The target is the ATP-binding subunit of the glycerol-3-phosphate transporter from Enterobacterales.

Target sequence: MYEKPASRFVASFIGSPAMNLLEGRISDDGGRFELAGGMQLPTNHEHRRHAGRKMTLGIRPEHFILSSQAQGGIPLLMDTLEILGADNLAHGRWGEQKLVVRLPHQQRPAAGSTLWLHLPLEHLHLFDGETGQRA

Starting minibinder sequence: QRFPDMSPDDKQIEADFHRTLLRREMKRRYGVSNILDLTEGQLREFLRRARRKYADNPSLFRFIFFGQ

The two are predicted to dock like this:
Amino acid sequence: MYEKPASRFVASFIGSPAMNLLEGRISDDGGRFELAGGMQLPTNHEHRRHAGRKMTLGIRPEHFILSSQAQGGIPLLMDTLEILGADNLAHGRWGEQKLVVRLPHQQRPAAGSTLWLHLPLEHLHLFDGETGQRA
Amino acid sequence: QRFPDMSPDDKQIEADFHRTLLRREMKRRYGVSNILDLTEGQLREFLRRARRKYADNPSLFRFIFFGQ
């Protein structure tokens, strides 16, 4: 049986994990990444050099950590859960921002519930909002 | 830093960012989420547009699709 010729050509494109992309800016003091709707995330000192700039923040679904409201996690309002076998993909929203989060197989949050998420700074990747160049 | 000179981890991060942008464009233009669901003609057009978009960075284009 013959597959489409280009399927081997694009295998790296197919096999790559999705990345969450959040549009925003680095605050004027450099301490926060600000999204529409007033939502924000902390920055590290490498991010601070981009104060005032429009940026795109990337984070992979597997790098979110389950947390709590008391620990300052961001709230993800659950939309749907994809069961993948070894892992699950939680599709939800933080305000207007859609996010995909990989969860262990045993974690099966219901639609309409809230997951509280911590985003480790070492896994937040910044790109220029106009050029897409890694910052 | 130029793409060829990046560490392997940094190359992967850079490529995943661009793969994500390309998947968004694919969904917007062709209405599909999986590249394998494109018709042959759509796939040819998608790849032609991607090659043009990254014409000034052919190493990145090759890494996005070939992984090297």

All structures and outcomes here come from computation, and none from experiment.

What happens when two hydrophobic binder residues are reshaped by I13V and L47I? The pair is predicted to be neutral. In helix 1, the smaller Val13 rests against the target's His125 and Arg134, as isoleucine does. In helix 2, Ile47 meets target Phe9, whereas leucine only grazes target Val10. The starting design remains the parent sequence, the one on which changes are made until a trial improves on it.

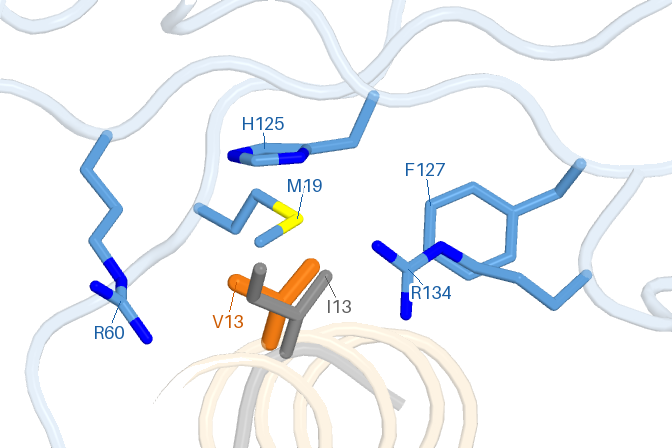
I13V beside target His125 and Arg134, with the old side chain in gray, the new one in orange and target residues in blue. Dashes in these pictures mark polar contacts in a single prediction; the discussion ignores those that don't recur across predictions.

How does the binder respond to R19L in helix 1 with F65Y in helix 3? These changes are predicted to be tolerated, without gain, and are not kept. Leu19 retains arginine's contact with target Phe13 but lets go of Ser12 and Ser16. Tyr65 leaves target Val10 and Phe13 for Pro5 and Phe9, and hydrogen bonds to the backbone of Pro5 and Ala6. The gains and losses may roughly cancel.

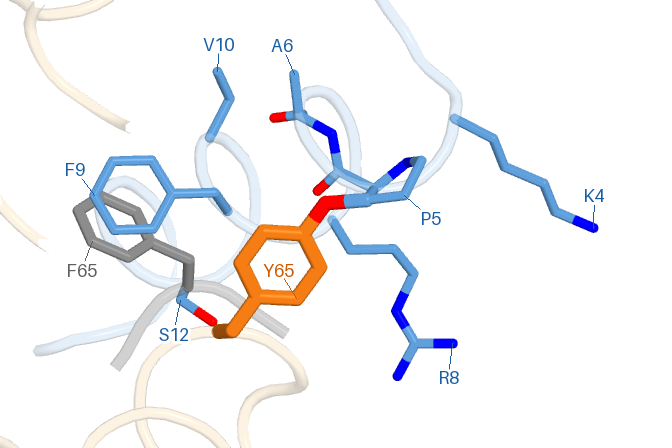
F65Y with target Pro5, Ala6, Phe9 and Val10.

What about F65K, together with the loop change L38V? This variant is less likely to bind, by the model, which finds no reliable placement for it. Binder Leu38 has no lasting contact with the target, while Phe65 lies against target Val10 and Phe13. A charge on that hydrophobic patch is the likelier problem, though the two changes are not tested apart.

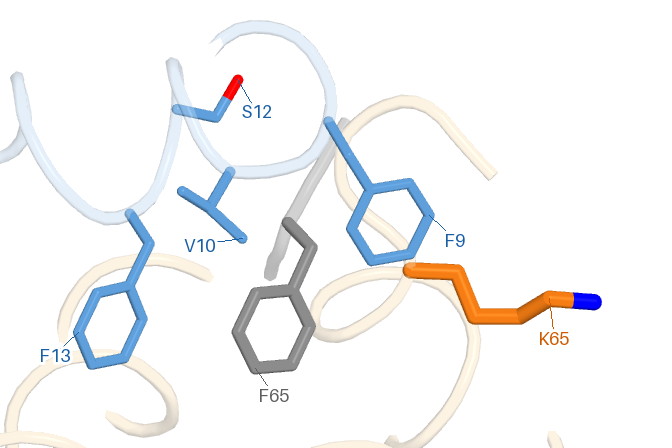
F65K overlaid on the parent's pose, near target Phe9, Val10, Ser12 and Phe13.

Does it matter if an amide and an acid trade places in helix 1, through Q12E and E14Q? The swap is predicted to be beneficial, and both changes enter the parent sequence. Position 12 only brushes target Arg60 either way. But where Glu14 hardly engages the target, Gln14 lies against its Gln133 and Arg134 and hydrogen bonds to the backbone of Gly132 and Arg134. An amide can donate hydrogen bonds to backbone carbonyls, which a carboxylate cannot. Nearby, binder Gln1, Asp10 and Ile13 add contacts with target Gln133, Arg134 and Phe127, respectively.

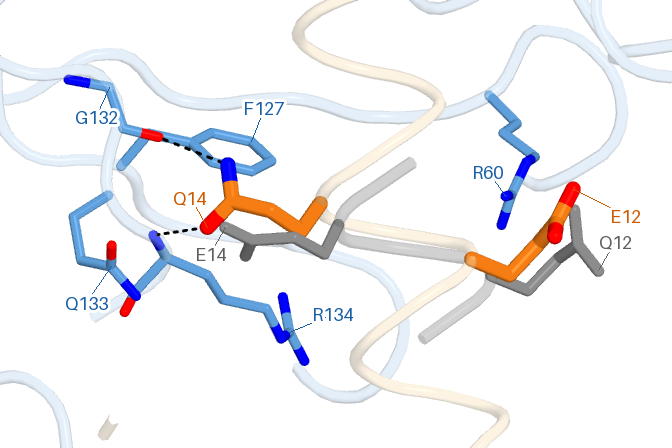
E14Q and Q12E with target Arg60, Gly132, Gln133 and Arg134.

What does an aromatic ring do in the loop before helix 1, as in M6Y? It is predicted to be very damaging. Binder Met6 merely skims target Gln133, yet the tyrosine variant cannot be placed with confidence. So faint a contact does not explain the loss.

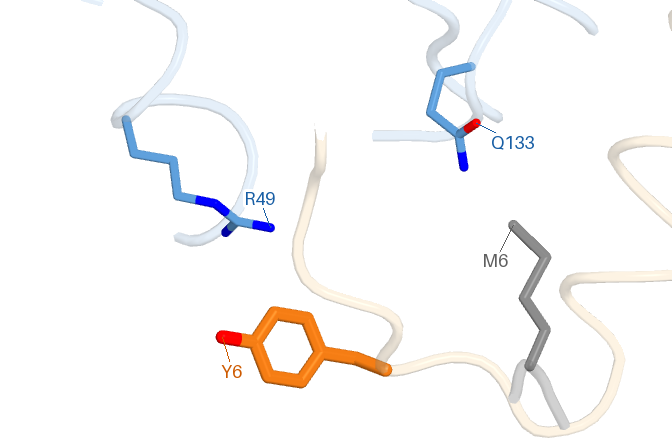
M6Y overlaid on the parent's pose, near target Arg49 and Gln133.

What comes of shortening a helix 2 side chain with L47V? The change is expected to enhance affinity, and it joins the parent sequence. Neither residue holds a steady contact with the target in this comparison, although binder Thr20 regains a hydrogen bond to the backbone of target Met19. The effect may be indirect, perhaps through how the helices settle together.

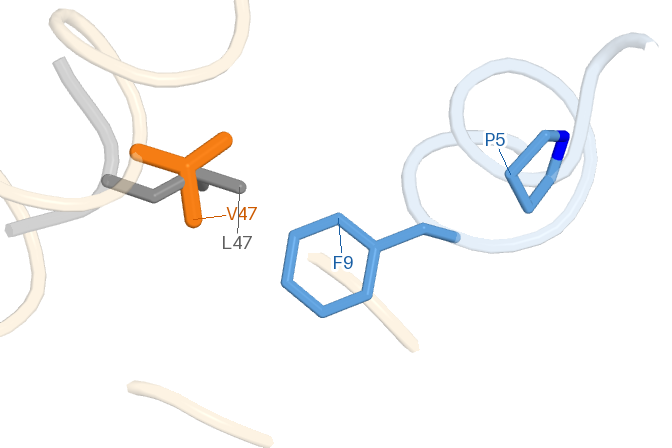
L47V with target Pro5 and Phe9.

What if Q14E returns position 14 to glutamate while Glu12 stays? This is predicted to be strongly deleterious. The hydrogen bonds to target Gly132 and Arg134 disappear, along with the supporting contacts gained by binder Gln1, Asp10 and Ile13. Because this trial isolates position 14, it points to Gln14 as the useful half of the earlier swap.

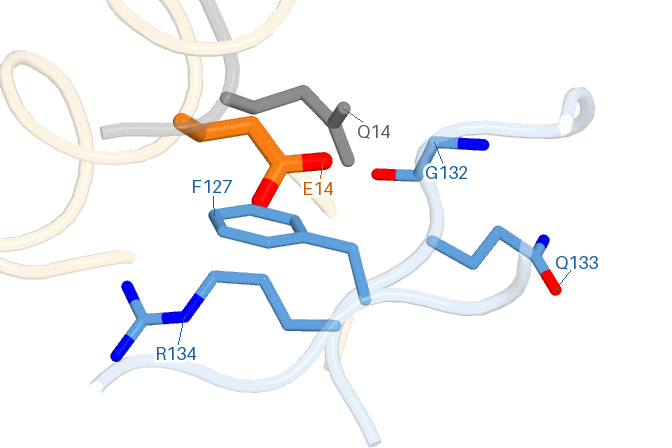
Q14E with target Phe127, Gly132, Gln133 and Arg134.

How does M6Y fare now that the parent sequence carries Val47? It is again expected to reduce affinity sharply. Tyr6 finds no stable contact to replace methionine's light touch on target Gln133, and binder Gln14 loses its hydrogen bond to target Arg134. The bulky ring may disturb this end of the interface.

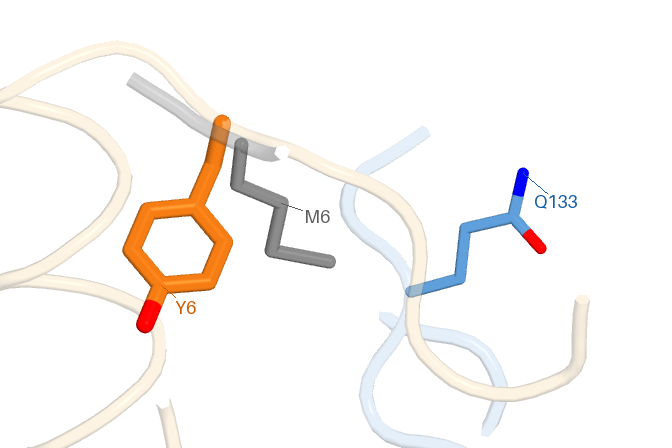
M6Y with target Gln133.

What follows from pairing E12M in helix 1 with L43F in helix 2? The pair is predicted to be deleterious. Met12 gives up glutamate's slight contact with target Arg60, while Phe43 keeps leucine's contact with target Ala6 and adds Val10. A lost charge attraction or an awkward fit of the ring could be responsible, but the contacts do not settle it.

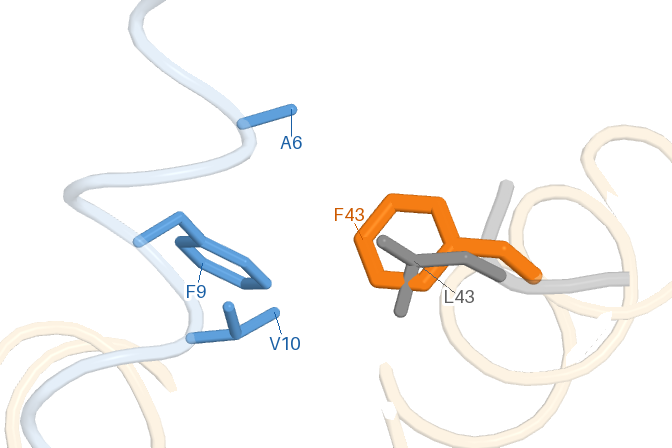
L43F with target Ala6, Phe9 and Val10.

How do two smaller side chains in helix 1, Q14V and T20S, perform? The variant is less likely to bind, by the model. Ser20 preserves threonine's hydrogen bond to the backbone of target Met19 and its contact with Leu21. Val14 still touches target Arg134, but its side chain cannot hydrogen bond. That seems the likelier cost, and a new salt bridge from binder Arg24 to target Glu23 does not rescue the design.

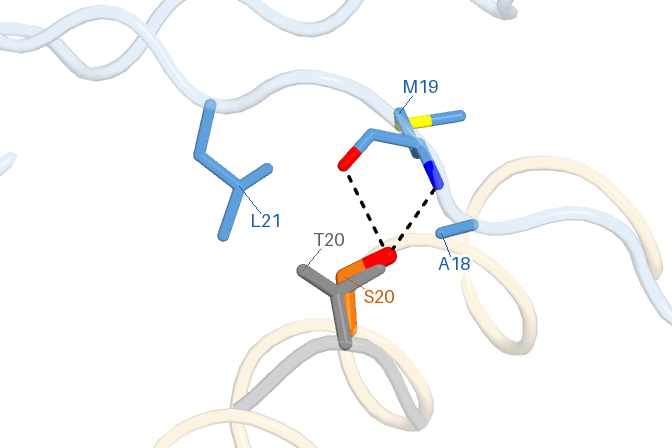
T20S with target Ala18, Met19 and Leu21.

What happens when R19E and R44Y replace two binder arginines? The result is predicted to be highly damaging, and no dependable bound arrangement emerges. In the parent, Arg19 hydrogen bonds to target Ser12 and lies against Phe13 and Ser16, whereas Arg44 in helix 2 has no regular target partner. An acid may suit the surface around target Phe13 poorly, though Tyr44 could also contribute.

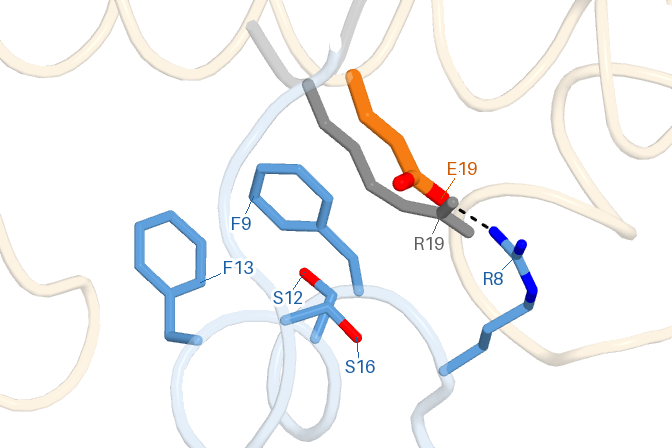
R19E with target Ser12, Phe13 and Ser16.

And what of R19P on its own? This variant is far less likely to bind, by the model, and its position on the target is uncertain. Since leucine is tolerated here alongside F65Y, losing arginine is probably not the whole story. Proline lacks the backbone NH that a helix relies on and may distort helix 1.

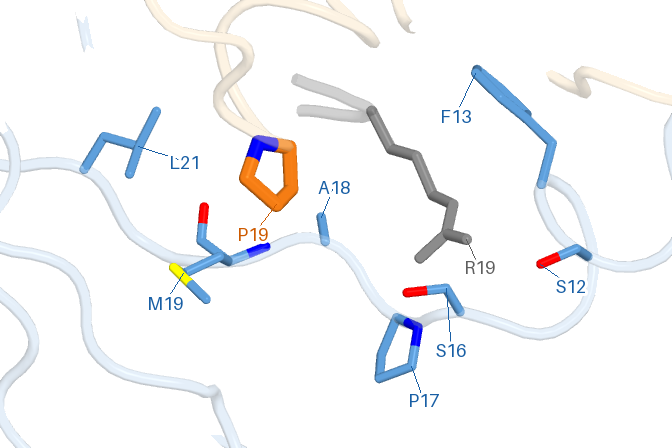
R19P overlaid on the parent's pose, near target Ser12, Phe13 and Ser16.

What do two tyrosines, R23Y in helix 1 and F46Y in helix 2, bring? They are expected to reduce affinity greatly. Both original residues lean on target Phe13, and binder Arg23 also hydrogen bonds to the backbone of target Phe13 and Ser16. In the variant the binder shifts, with Tyr23 meeting target Ala18 and Tyr46 losing steady contact. Hydroxyl-bearing rings may fit poorly in these spots, but neither change can be blamed alone.

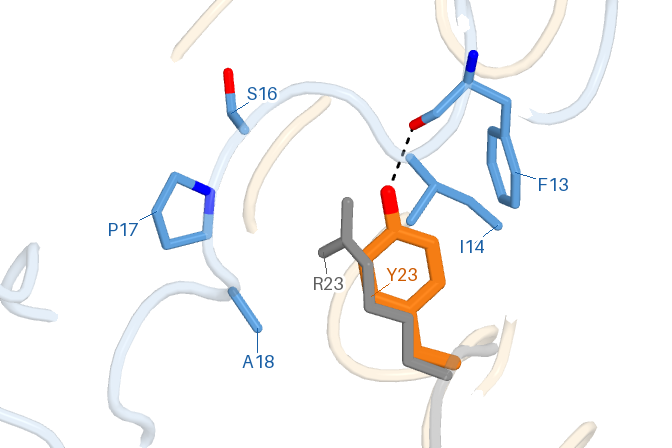
R23Y with target Phe13, Ser16 and Ala18.

What if one side chain grows and its helical neighbor shrinks, with T20W and R23T? The combination is predicted to be deleterious. Trp20 spreads over target Pro17, Leu21, Glu23 and Thr56 but forfeits the hydrogen bond to Met19. Thr23 scarcely reaches target Phe13, and binder Gln14 loses its bond to target Arg134. Covering more surface apparently does not repay these losses.

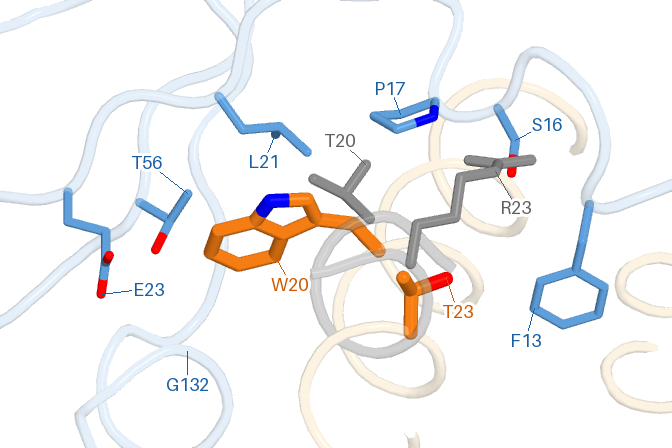
T20W and R23T with target Phe13, Pro17, Leu21, Glu23 and Thr56.

How does helix 1 take Q14M with F17Y? The pair is expected to reduce affinity. Tyr17 touches the same target residues as phenylalanine: Leu21, Thr56, Phe127 and Gly132. Met14 lies along target Gln133 and Arg134 as glutamine does, but without the hydrogen bonds. Matching glutamine's length is probably not enough, although the new hydroxyl at position 17 may carry its own cost.

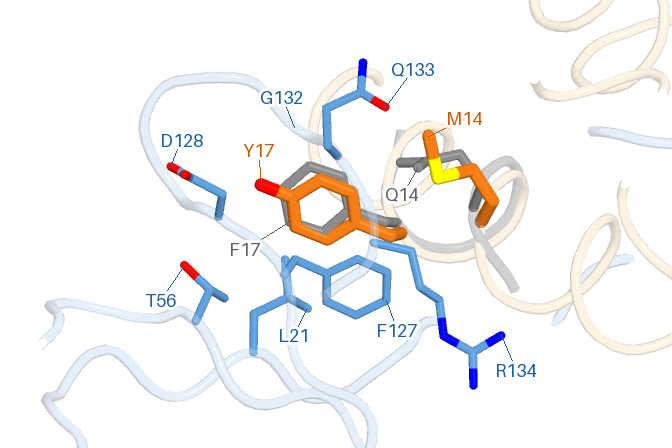
F17Y and Q14M with target Leu21, Thr56, Phe127, Gly132, Gln133 and Arg134.

What is the effect of exchanging that ring for a flexible chain through F17M? It is predicted to be severely damaging. Met17 still reaches target Leu21, Phe127 and Gly132, but no longer Thr56. With no other change involved, this suggests that the site needs the breadth and rigidity of a ring as well as hydrophobicity.

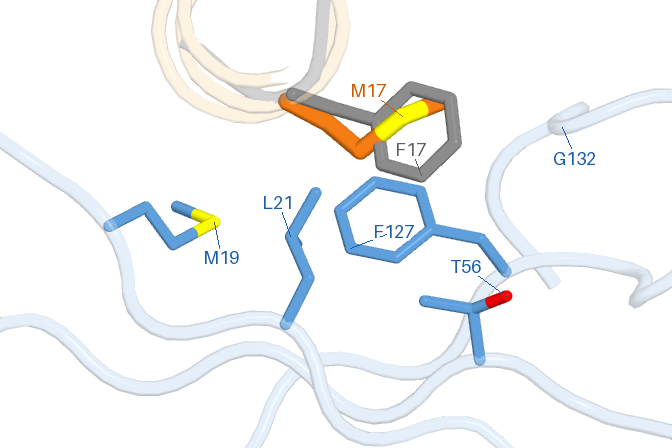
F17M with target Leu21, Thr56, Phe127 and Gly132.

One residue along the helix, what does H18Q do? The variant is much less likely to bind, by the model. Histidine and glutamine both just graze target Gly132, so the local contacts offer no explanation. Elsewhere, packing is lost between binder Asp10 and target Arg134 and between binder Phe65 and target Val10, hinting at an indirect effect.

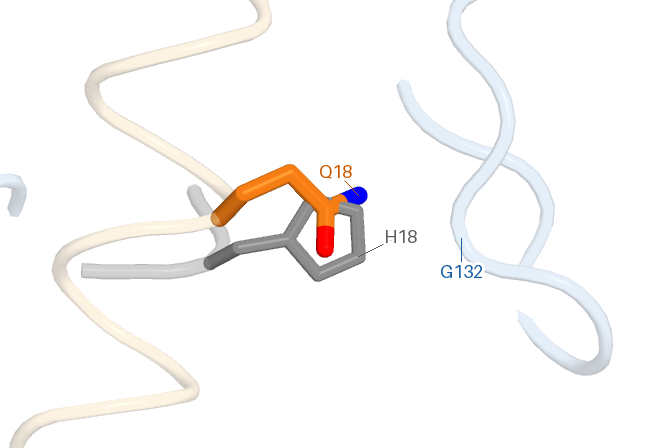
H18Q with target Gly132.

Where does Q14L lead when combined with R51K in helix 2? The pair is predicted to be strongly deleterious. Neither residue at position 51 engages the target consistently. Leu14 settles against target Phe127 in place of glutamine's bonds to Gly132 and Arg134. Although binder His18 picks up a hydrogen bond to target Gly132, the outcome fits the other trials that remove Gln14.

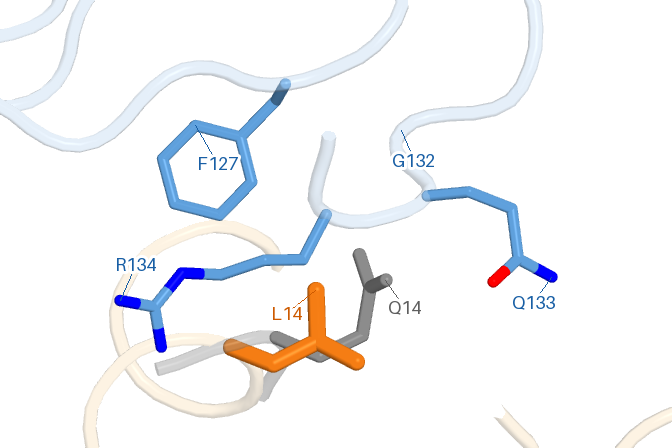
Q14L with target Phe127, Gly132, Gln133 and Arg134.

What results from D9E and R23L, both in helix 1? They are predicted to be advantageous, and both are carried forward. Position 9 has no steady target contact before or after. Leu23 gives up arginine's backbone hydrogen bonds but stays against target Phe13. Binder Asp16 and Arg19 also lose hydrogen bonds, while binder Thr20 and Leu43 gain packing with target Ala18 and Val10, respectively. A snugger hydrophobic fit may outweigh the polar losses, though a contribution from Glu9 cannot be excluded.

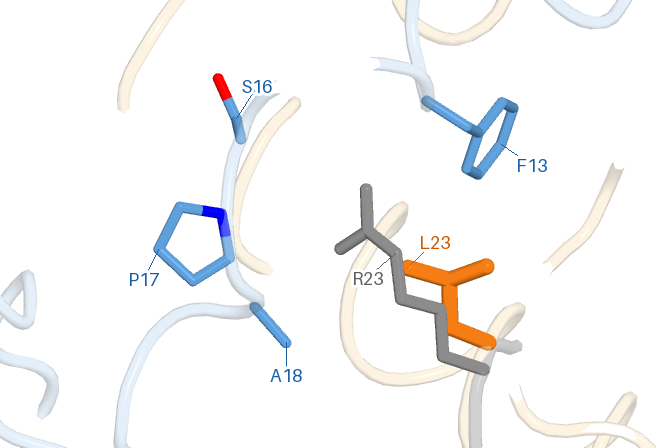
R23L with target Phe13, Ser16, Pro17 and Ala18.

This design is the best overall. It carries D9E, Q12E, E14Q, R23L and L47V, has a confidently modelled interface, and is predicted to be far more likely to bind than the starting design.

Final sequence: QRFPDMSPEDKEIQADFHRTLLLREMKRRYGVSNILDLTEGQLREFVRRARRKYADNPSLFRFIFFGQ

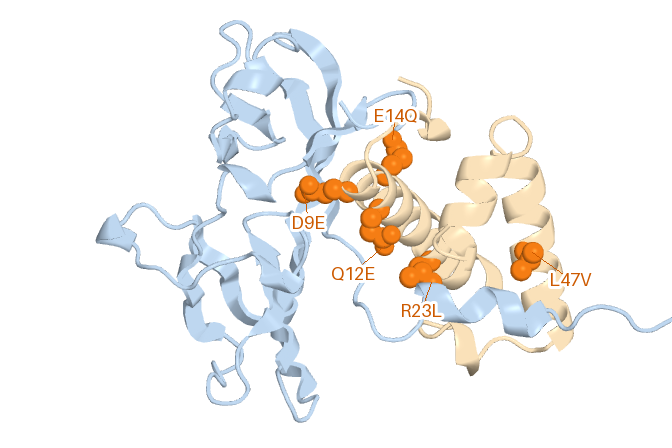
The final complex, with the target in pale blue, the binder in pale orange and side chains that differ from the start as orange spheres.

Against this target, the predictions favor a binder whose first helix combines precise polar contacts with hydrophobic packing. The best-supported choices are glutamine at binder position 14, bonding to the backbone of target Gly132 and Arg134, and phenylalanine at 17, against target Leu21, Thr56 and Phe127. Around them, binder Asp10 and Asp16 form salt bridges with target Arg134 and Arg60, a branched hydrophobic residue at 13 meets target His125, and binder Thr20 bonds to the backbone of target Met19.

Over the target's Phe9, Val10 and Phe13, the predictions favor a largely nonpolar cover, supplied by binder Leu22, Leu23, Ile35, Leu43, Phe46, Val47 and the phenylalanines at 61, 65 and 66. They argue against replacing binder Gln14, and against methionine at 17, proline at 19, tyrosine at 6 and glutamine at 18, even though those last two positions make little direct contact. Lysine at 65, glutamate at 19 and tyrosines at 23 and 46 also look unfavorable, on the weaker evidence of paired changes.